The target was toxin ChpB from Betaproteobacteria: MVGRHTSFDRGDIVRVSLNPVQGKELQGDMRPALVLSTRPFNQLGTALIAPITQGGSLARFAGFAVSLMGSGTETQGVVLVNAVRTLDLAARHAKKIEVAPDFVVEEALAKLRTIVD

The starting antibody Fv, numbered sequentially along each chain, was: VH: DVQLQESGPSLVKPSQTLSLTCSVTGDPDKVKFASWIRKFPGNRLEYMGFVNREGEPFYNPSLKSRISITRDTSKNQYYLDLNSVTTEDTATYYCANNTFEYWGQGTLVTVSA VL: DIVLTQSPATLSVTPGNSVSLSCRASQSIIKRLHWYQQKSHESPRLLIKYASTRTSGIPSRFSGSGSGTDFTLSINSVETEDFGMYFCQQLWSESVTFGGGTKLEIK

Backbone model:
Amino acid sequence: MVGRHTSFDRGDIVRVSLNPVQGKELQGDMRPALVLSTRPFNQLGTALIAPITQGGSLARFAGFAVSLMGSGTETQGVVLVNAVRTLDLAARHAKKIEVAPDFVVEEALAKLRTIVD
Amino acid sequence: DVQLQESGPSLVKPSQTLSLTCSVTGDPDKVKFASWIRKFPGNRLEYMGFVNREGEPFYNPSLKSRISITRDTSKNQYYLDLNSVTTEDTATYYCANNTFEYWGQGTLVTVSA
Amino acid sequence: DIVLTQSPATLSVTPGNSVSLSCRASQSIIKRLHWYQQKSHESPRLLIKYASTRTSGIPSRFSGSGSGTDFTLSINSVETEDFGMYFCQQLWSESVTFGGGTKLEIK
Repeated sequence: MVGRHTSFDRGDIVRVSLNPVQGKELQGDMRPALVLSTRPFNQLGTALIAPITQGGSLARFAGFAVSLMGSGTETQGVVLVNAVRTLDLAARHAKKIEVAPDFVVEEALAKLRTIVD
Repeated sequence: DVQLQESGPSLVKPSQTLSLTCSVTGDPDKVKFASWIRKFPGNRLEYMGFVNREGEPFYNPSLKSRISITRDTSKNQYYLDLNSVTTEDTATYYCANNTFEYWGQGTLVTVSA
Repeated sequence: DIVLTQSPATLSVTPGNSVSLSCRASQSIIKRLHWYQQKSHESPRLLIKYASTRTSGIPSRFSGSGSGTDFTLSINSVETEDFGMYFCQQLWSESVTFGGGTKLEIK
């Protein structure tokens, strides 16, 4: 099968551009993100993702962060459930890095659930 | 099969830089990066930090002004530099893999005039 | 920082009896807690991952429970090789912290 890998699934960690150019920031900076929406939804054109970041500038939202520390992933940092957004991953040339362990995904979804329920 | 081993000096004088190496052998799926941890006299453990594949570090805020953690991916080695040491930096220094399932044997570093 | 308070500091037990060790977190960490054993002159040994999952090769007499802020390590029928230090560790954030430890000693 040729050209079949055109969508991402819940649990994928992808590298994707999250920000437009601002001031002196580098354009096209690729950042890790966790895909939270399922493949059937993602195939419609956009995916719900949570950015992954390192550092303490987001400590005020620690209750909505899921740490990757000790999880076994190569990607490190915290999944920011309070900063979820929808993105066209294909248009942003996203690349899959790895798959997060189920418990990370479950924690992220549990925290998202508290925001929307 | 995974092994981590710390190496470096066992004695460092105050105000100098403590420099340690963590050498990693074995299955790369088991050690995607390593962390540094130290154990003080009196059995207190302190997490020091790590460096990711891209060379981006995380440092314990209590050490941030004095610590540098780097890696050489081709040698599968991790380096700890702790500047301006005092006798309060006397500890056994460990490296551990990213899941904390594998630890080196530890190296005792004494800071003494 | 998330503070982990372990109690008791020292626990004296006769081999064959069962014990429970406590770790209390200053805020909820859900199940982001590991338990370690460290014997004299050895490196820490990961016993329990994520509050309740035993690491491969750890005897079944070790078990972990708890969620949120209160966590327990249980050792059923303590054996002579079990004496030593026990630490908890939180992995809620990149600022990993450890508890102060519980020394398990022969009564």

Every structure and every change in binding was computed, not measured.

## Mutant 1

The variant with heavy-chain asparagine 98 to tyrosine and phenylalanine 100 to glutamate, plus light-chain serine 93 to asparagine and valine 96 to threonine, was a far weaker predicted binder than the start. Heavy-chain Phe100 and light-chain Val96 had rested against target Met69, which may dislike polar neighbours. No reliable pose emerged to check that.

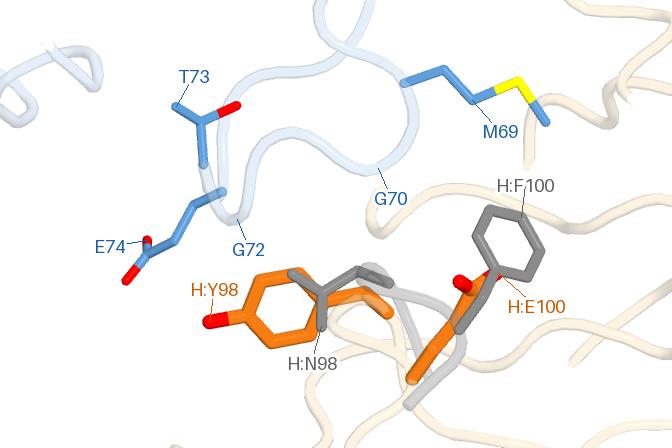
Heavy-chain Tyr98 and Glu100 near target Met69 and Gly70, with old side chains gray, new ones orange and target residues blue. These views use one predicted model apiece and draw its polar contacts as dashes; some don't hold up in repeat predictions, and the text doesn't count them.

## Mutant 2

With light-chain arginine 32 to isoleucine, tyrosine 50 to serine and serine 93 to isoleucine, the binder likely ranked far below the start. Its placement was uncertain. Arg32 and Tyr50 had hydrogen-bonded to the target backbone; isoleucine's side chain cannot, and serine was perhaps too short.

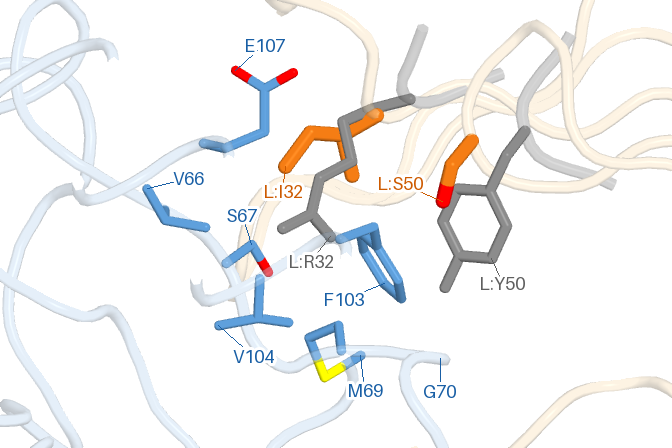
Light-chain Ile32 and Ser50 near target Ser67, Phe103 and Glu107.

## Mutant 3

Applied together, heavy-chain arginine 53 to lysine, light-chain arginine 32 to tyrosine and light-chain glutamate 94 to aspartate were predicted to benefit binding. This became the working design.

Tyr32 and the shorter Asp94 kept hydrogen bonds to the backbone of target Ser67 and Gly55, respectively. Both arginines' salt bridges went, but the pose shifted, and target Glu74 gained a backbone hydrogen bond from Lys53 and a salt bridge with heavy-chain Arg71. No single replacement could take the credit.

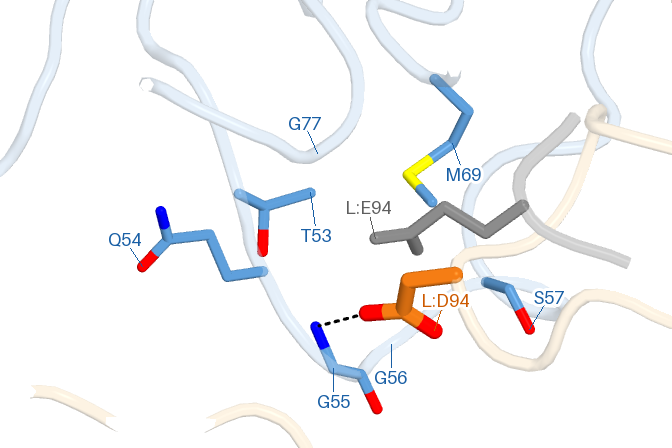
Light-chain glutamate 94 to aspartate near target Gln54 and Gly55.

## Mutant 4

Consider heavy-chain lysine 32 to histidine and phenylalanine 58 to tyrosine, with light-chain tyrosine 32 to valine and valine 96 to isoleucine. Predicted affinity fell sharply from the working design's. No pose was convincing, but valine probably could not reproduce the tyrosine's packing and hydrogen bond at target Ser67.

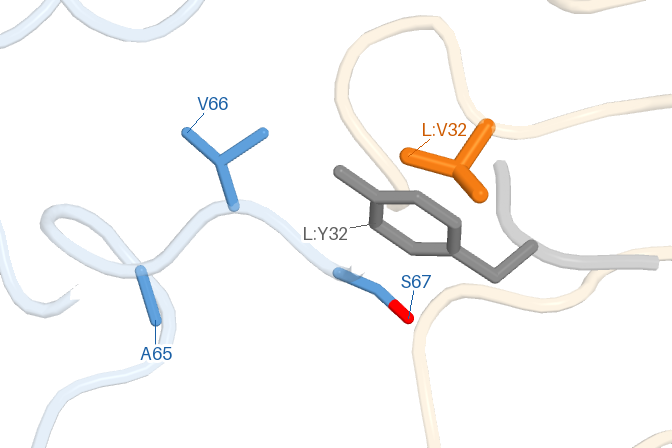
Light-chain tyrosine 32 to valine near target Val66 and Ser67.

## Mutant 5

The thing to know about heavy-chain glutamate 56 to threonine and asparagine 98 to histidine, with light-chain aspartate 94 to tyrosine, is that they weakened the modelled interaction. Tyr94 spread over target Gln54, Met69 and Gly77. That apparently did not repay losing Glu56's salt bridge to target Arg15 and the hydrogen bonds from Asn98 and Asp94.

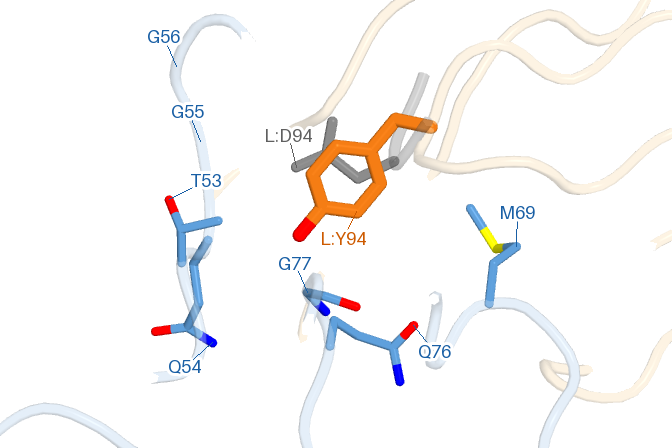
Light-chain aspartate 94 to tyrosine near target Gln54, Met69 and Gly77.

## Mutant 6

The variant with heavy-chain asparagine 52 to tyrosine and light-chain tyrosine 32 to glycine, serine 93 to tyrosine and aspartate 94 to arginine was a much weaker predicted binder than the working design. It could not be placed reliably. Removing the ring at target Ser67 or reversing the charge beside target Gly55 may have contributed.

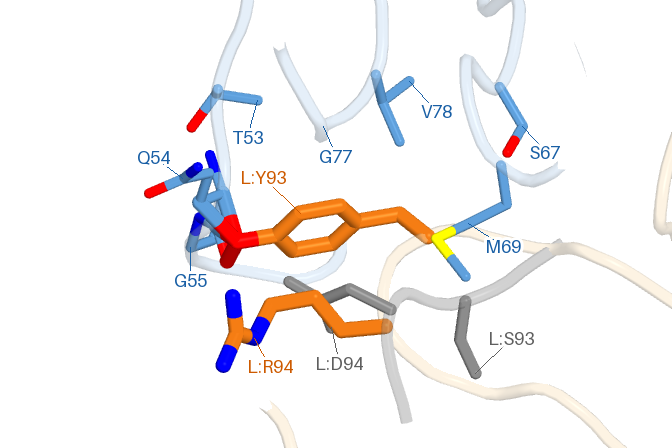
Light-chain Arg94 and Tyr93 near target Gly55 and Met69.

## Mutant 7

With heavy-chain threonine 99 to histidine and light-chain tyrosine 32 to threonine and tryptophan 92 to serine, the binder likely ranked far below the working design. Both aromatics had leaned on target Ser67. Smaller residues plausibly left that surface uncovered, though the pose was unresolved.

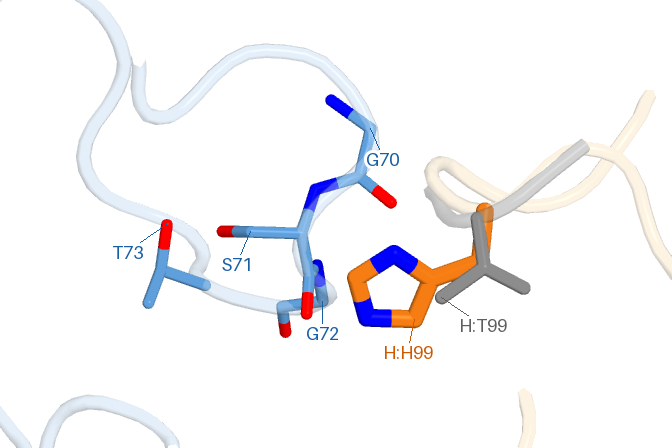
Heavy-chain threonine 99 to histidine, laid onto the earlier pose, near target Gly70 and Ser71.

## Mutant 8

Applied to this binder, heavy-chain phenylalanine 33 to valine, glutamate 56 to lysine and asparagine 98 to tyrosine, with light-chain aspartate 94 to asparagine, were predicted to be highly detrimental. Without a trustworthy pose, the suspects included the missing ring against target Glu74 and Gln76, and a positive charge facing target Arg15.

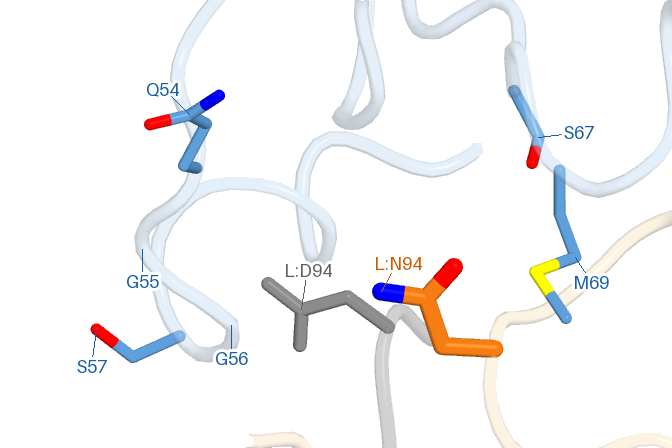
Light-chain aspartate 94 to asparagine near target Gly55.

## Mutant 9

Consider heavy-chain phenylalanine 58 to methionine. Predicted affinity was about the same, so the working design stayed. The flexible side chain touched target Met69 where the ring had touched Gln54, apparently an even trade.

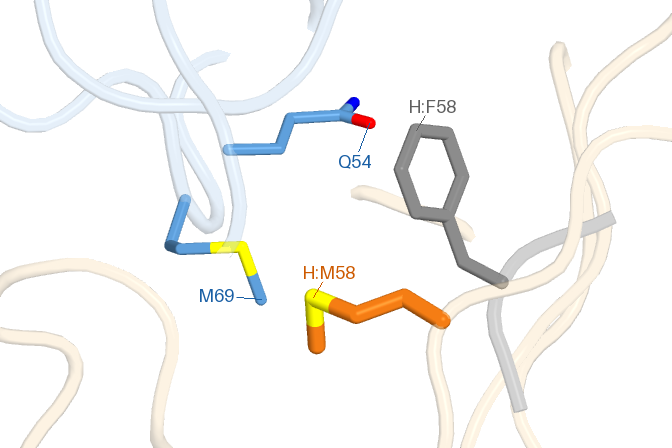
Heavy-chain phenylalanine 58 to methionine near target Gln54 and Met69.

## Mutant 10

The thing to know about light-chain serine 93 to glycine is that it strengthened the predicted interaction, and was carried forward. Serine, in CDR-L3, had only grazed target Met69. Glycine made a backbone hydrogen bond to target Ser67, and neighbouring Asp94 settled against target Gln54, although light-chain Tyr50 lost its hydrogen bonds to the target backbone. Glycine's flexibility may have let the loop fit more closely.

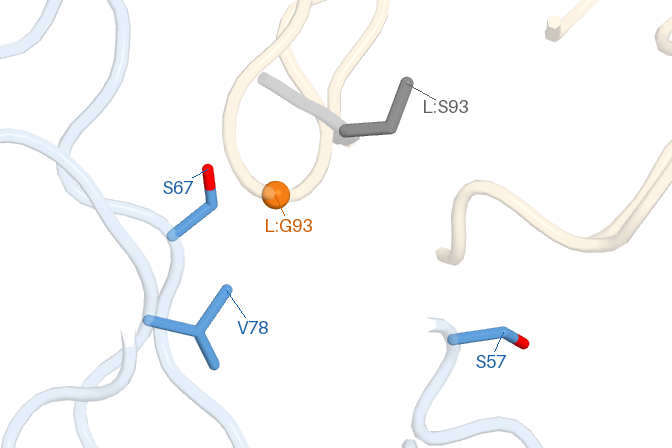
Light-chain serine 93 to glycine near target Ser57, Ser67 and Val78.

## Mutant 11

The heavy-chain glutamate 56 to asparagine variant was predicted to be roughly equivalent to the working design, and was not kept. By now Glu56 only brushed target Arg15, and asparagine found no lasting partner, so little seemed at stake.

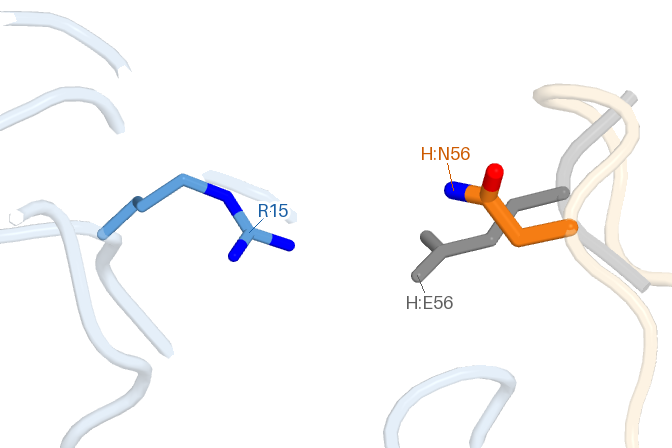
Heavy-chain glutamate 56 to asparagine near target Arg15.

## Mutant 12

With heavy-chain threonine 99 to tyrosine and light-chain lysine 31 to histidine and leucine 91 to lysine, the binder likely ranked far below the working design. No dependable pose resulted. Lys31 had paired with target Glu107, and Leu91 had lain against target Met69, so removing one charge and burying another could have hurt.

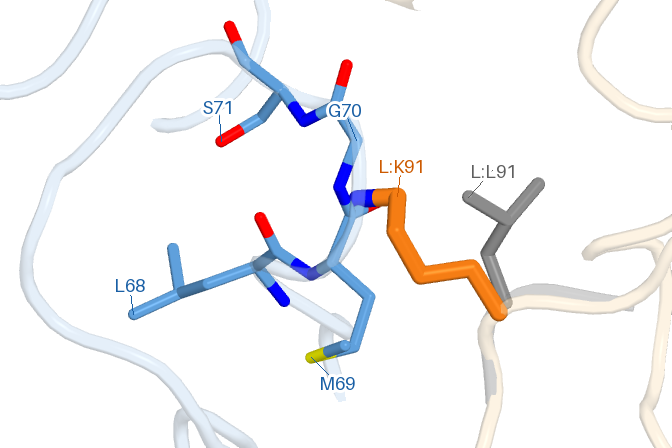
Light-chain leucine 91 to lysine, laid onto the earlier pose, near target Met69.

## Mutant 13

Applied together, heavy-chain lysine 32 to tyrosine and light-chain tyrosine 32 to threonine, aspartate 94 to glutamate and serine 95 to asparagine were predicted to harm binding severely. The geometry was uncertain, but threonine probably could not span target Val66, Ser67 and Glu107 as light-chain Tyr32 had.

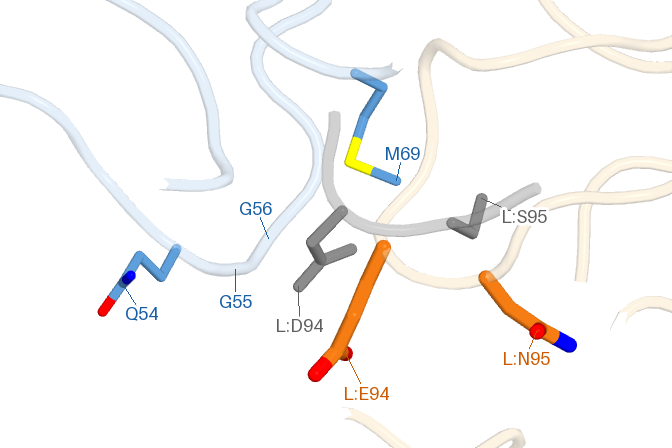
Light-chain Glu94 and Asn95, laid onto the earlier pose, near target Gly55 and Met69.

## Mutant 14

Consider heavy-chain glutamate 56 to asparagine with light-chain tryptophan 92 to leucine, glycine 93 to threonine and serine 95 to asparagine. Predicted affinity rose, and this became the working design.

Trp92 had covered target Ala62, Ala65 and Ser67; Leu92 instead met Leu58 and bonded through its backbone to Ser67. Thr93, which offers both a hydroxyl and a methyl, hydrogen-bonded to the backbone of target Gly56 and nestled against Leu58 and Val78. Neither asparagine held a steady contact, and Asn56 alone had been neutral, so positions 92 and 93 were plausible contributors, though not isolated.

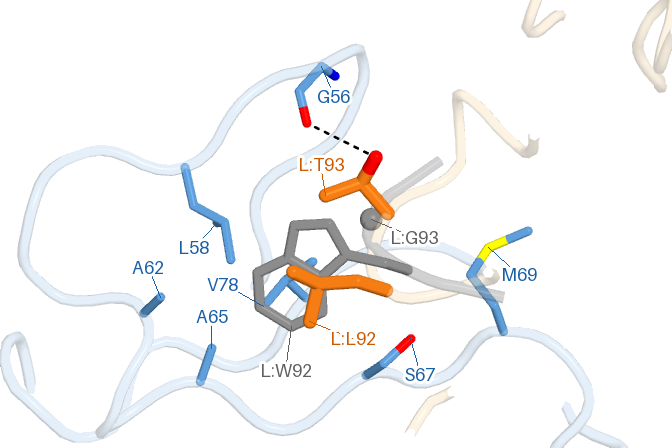
Light-chain Leu92 and Thr93 near target Gly56, Leu58 and Val78.

## Mutant 15

The thing to know about heavy-chain lysine 32 to histidine and asparagine 98 to glutamine, with light-chain leucine 92 to histidine and aspartate 94 to isoleucine, is that they greatly weakened the modelled interaction. Gln98 and Ile94 still touched the target but lacked their predecessors' hydrogen bonds to its backbone, and His92 lost hold of target Leu58. Packing alone apparently did not suffice.

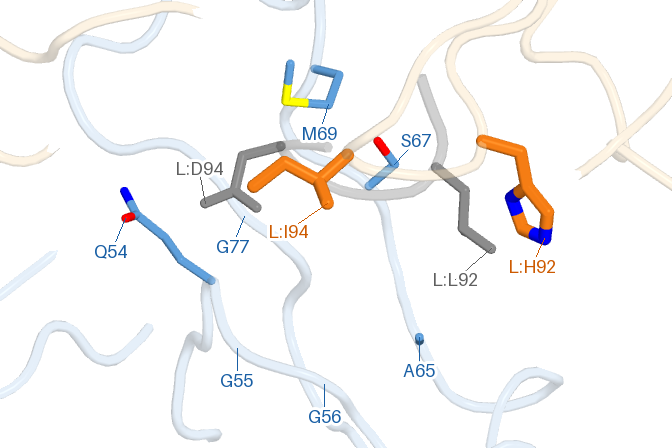
Light-chain Ile94 and His92 near target Gly55, Ser67 and Met69.

## Mutant 16

The variant with heavy-chain phenylalanine 33 to isoleucine and phenylalanine 58 to threonine, plus light-chain tyrosine 32 to arginine and leucine 91 to isoleucine, was a far weaker predicted binder than the working design. Arg32 regained its salt bridge to target Glu107, while Ile91 lacked the backbone bond to target Ser67 and heavy-chain Arg71 released target Glu74. These mixed changes did not clearly explain so large a drop.

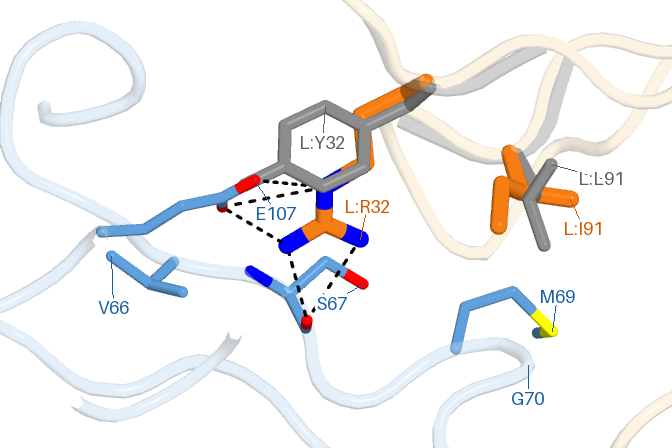
Light-chain Arg32 and Ile91 near target Ser67 and Glu107, with the old binder laid onto the new pose.

## The overall best

Mutant 14, which built on mutants 3 and 10, was predicted to bind far better than the start: VH: DVQLQESGPSLVKPSQTLSLTCSVTGDPDKVKFASWIRKFPGNRLEYMGFVNKEGNPFYNPSLKSRISITRDTSKNQYYLDLNSVTTEDTATYYCANNTFEYWGQGTLVTVSA VL: DIVLTQSPATLSVTPGNSVSLSCRASQSIIKYLHWYQQKSHESPRLLIKYASTRTSGIPSRFSGSGSGTDFTLSINSVETEDFGMYFCQQLLTDNVTFGGGTKLEIK

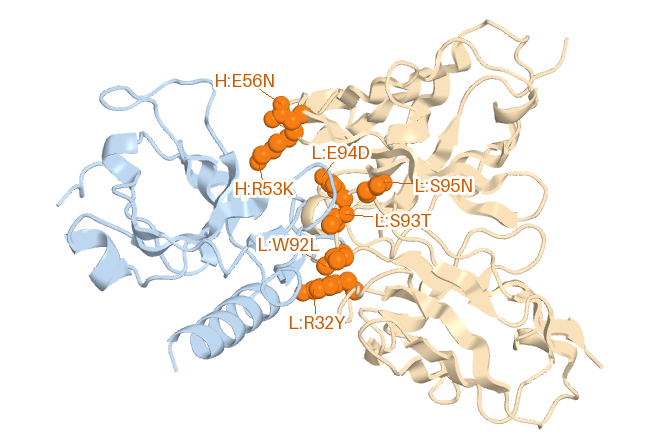
The final complex, target pale blue and binder pale orange, with side chains changed from the start as orange spheres.

So what did this target want? The predictions favored hydrogen bonds to its backbone, with hydrophobic packing alongside. On the light chain, that meant tyrosines at 32 and 50 along target residues 66 to 71, Leu91 against target Met69, Leu92 and Thr93 against target Leu58, and a short, polar Asp94 at target Gly55 and Gly56. Light-chain Lys31 supplied a positive partner for target Glu107.

On the heavy chain, they favored aromatic Phe33 and basic Lys53 and Arg71 around target Glu74, acidic Glu54 facing target Arg15, and a compact Asn98 bonding to target Gly72 and Thr73.

They disfavored mutants that removed light-chain Tyr32, enlarged heavy-chain Asn98 or swapped hydrophobic neighbours of target Met69 for charged ones. Those replacements always came with others, so each warning remained an inference.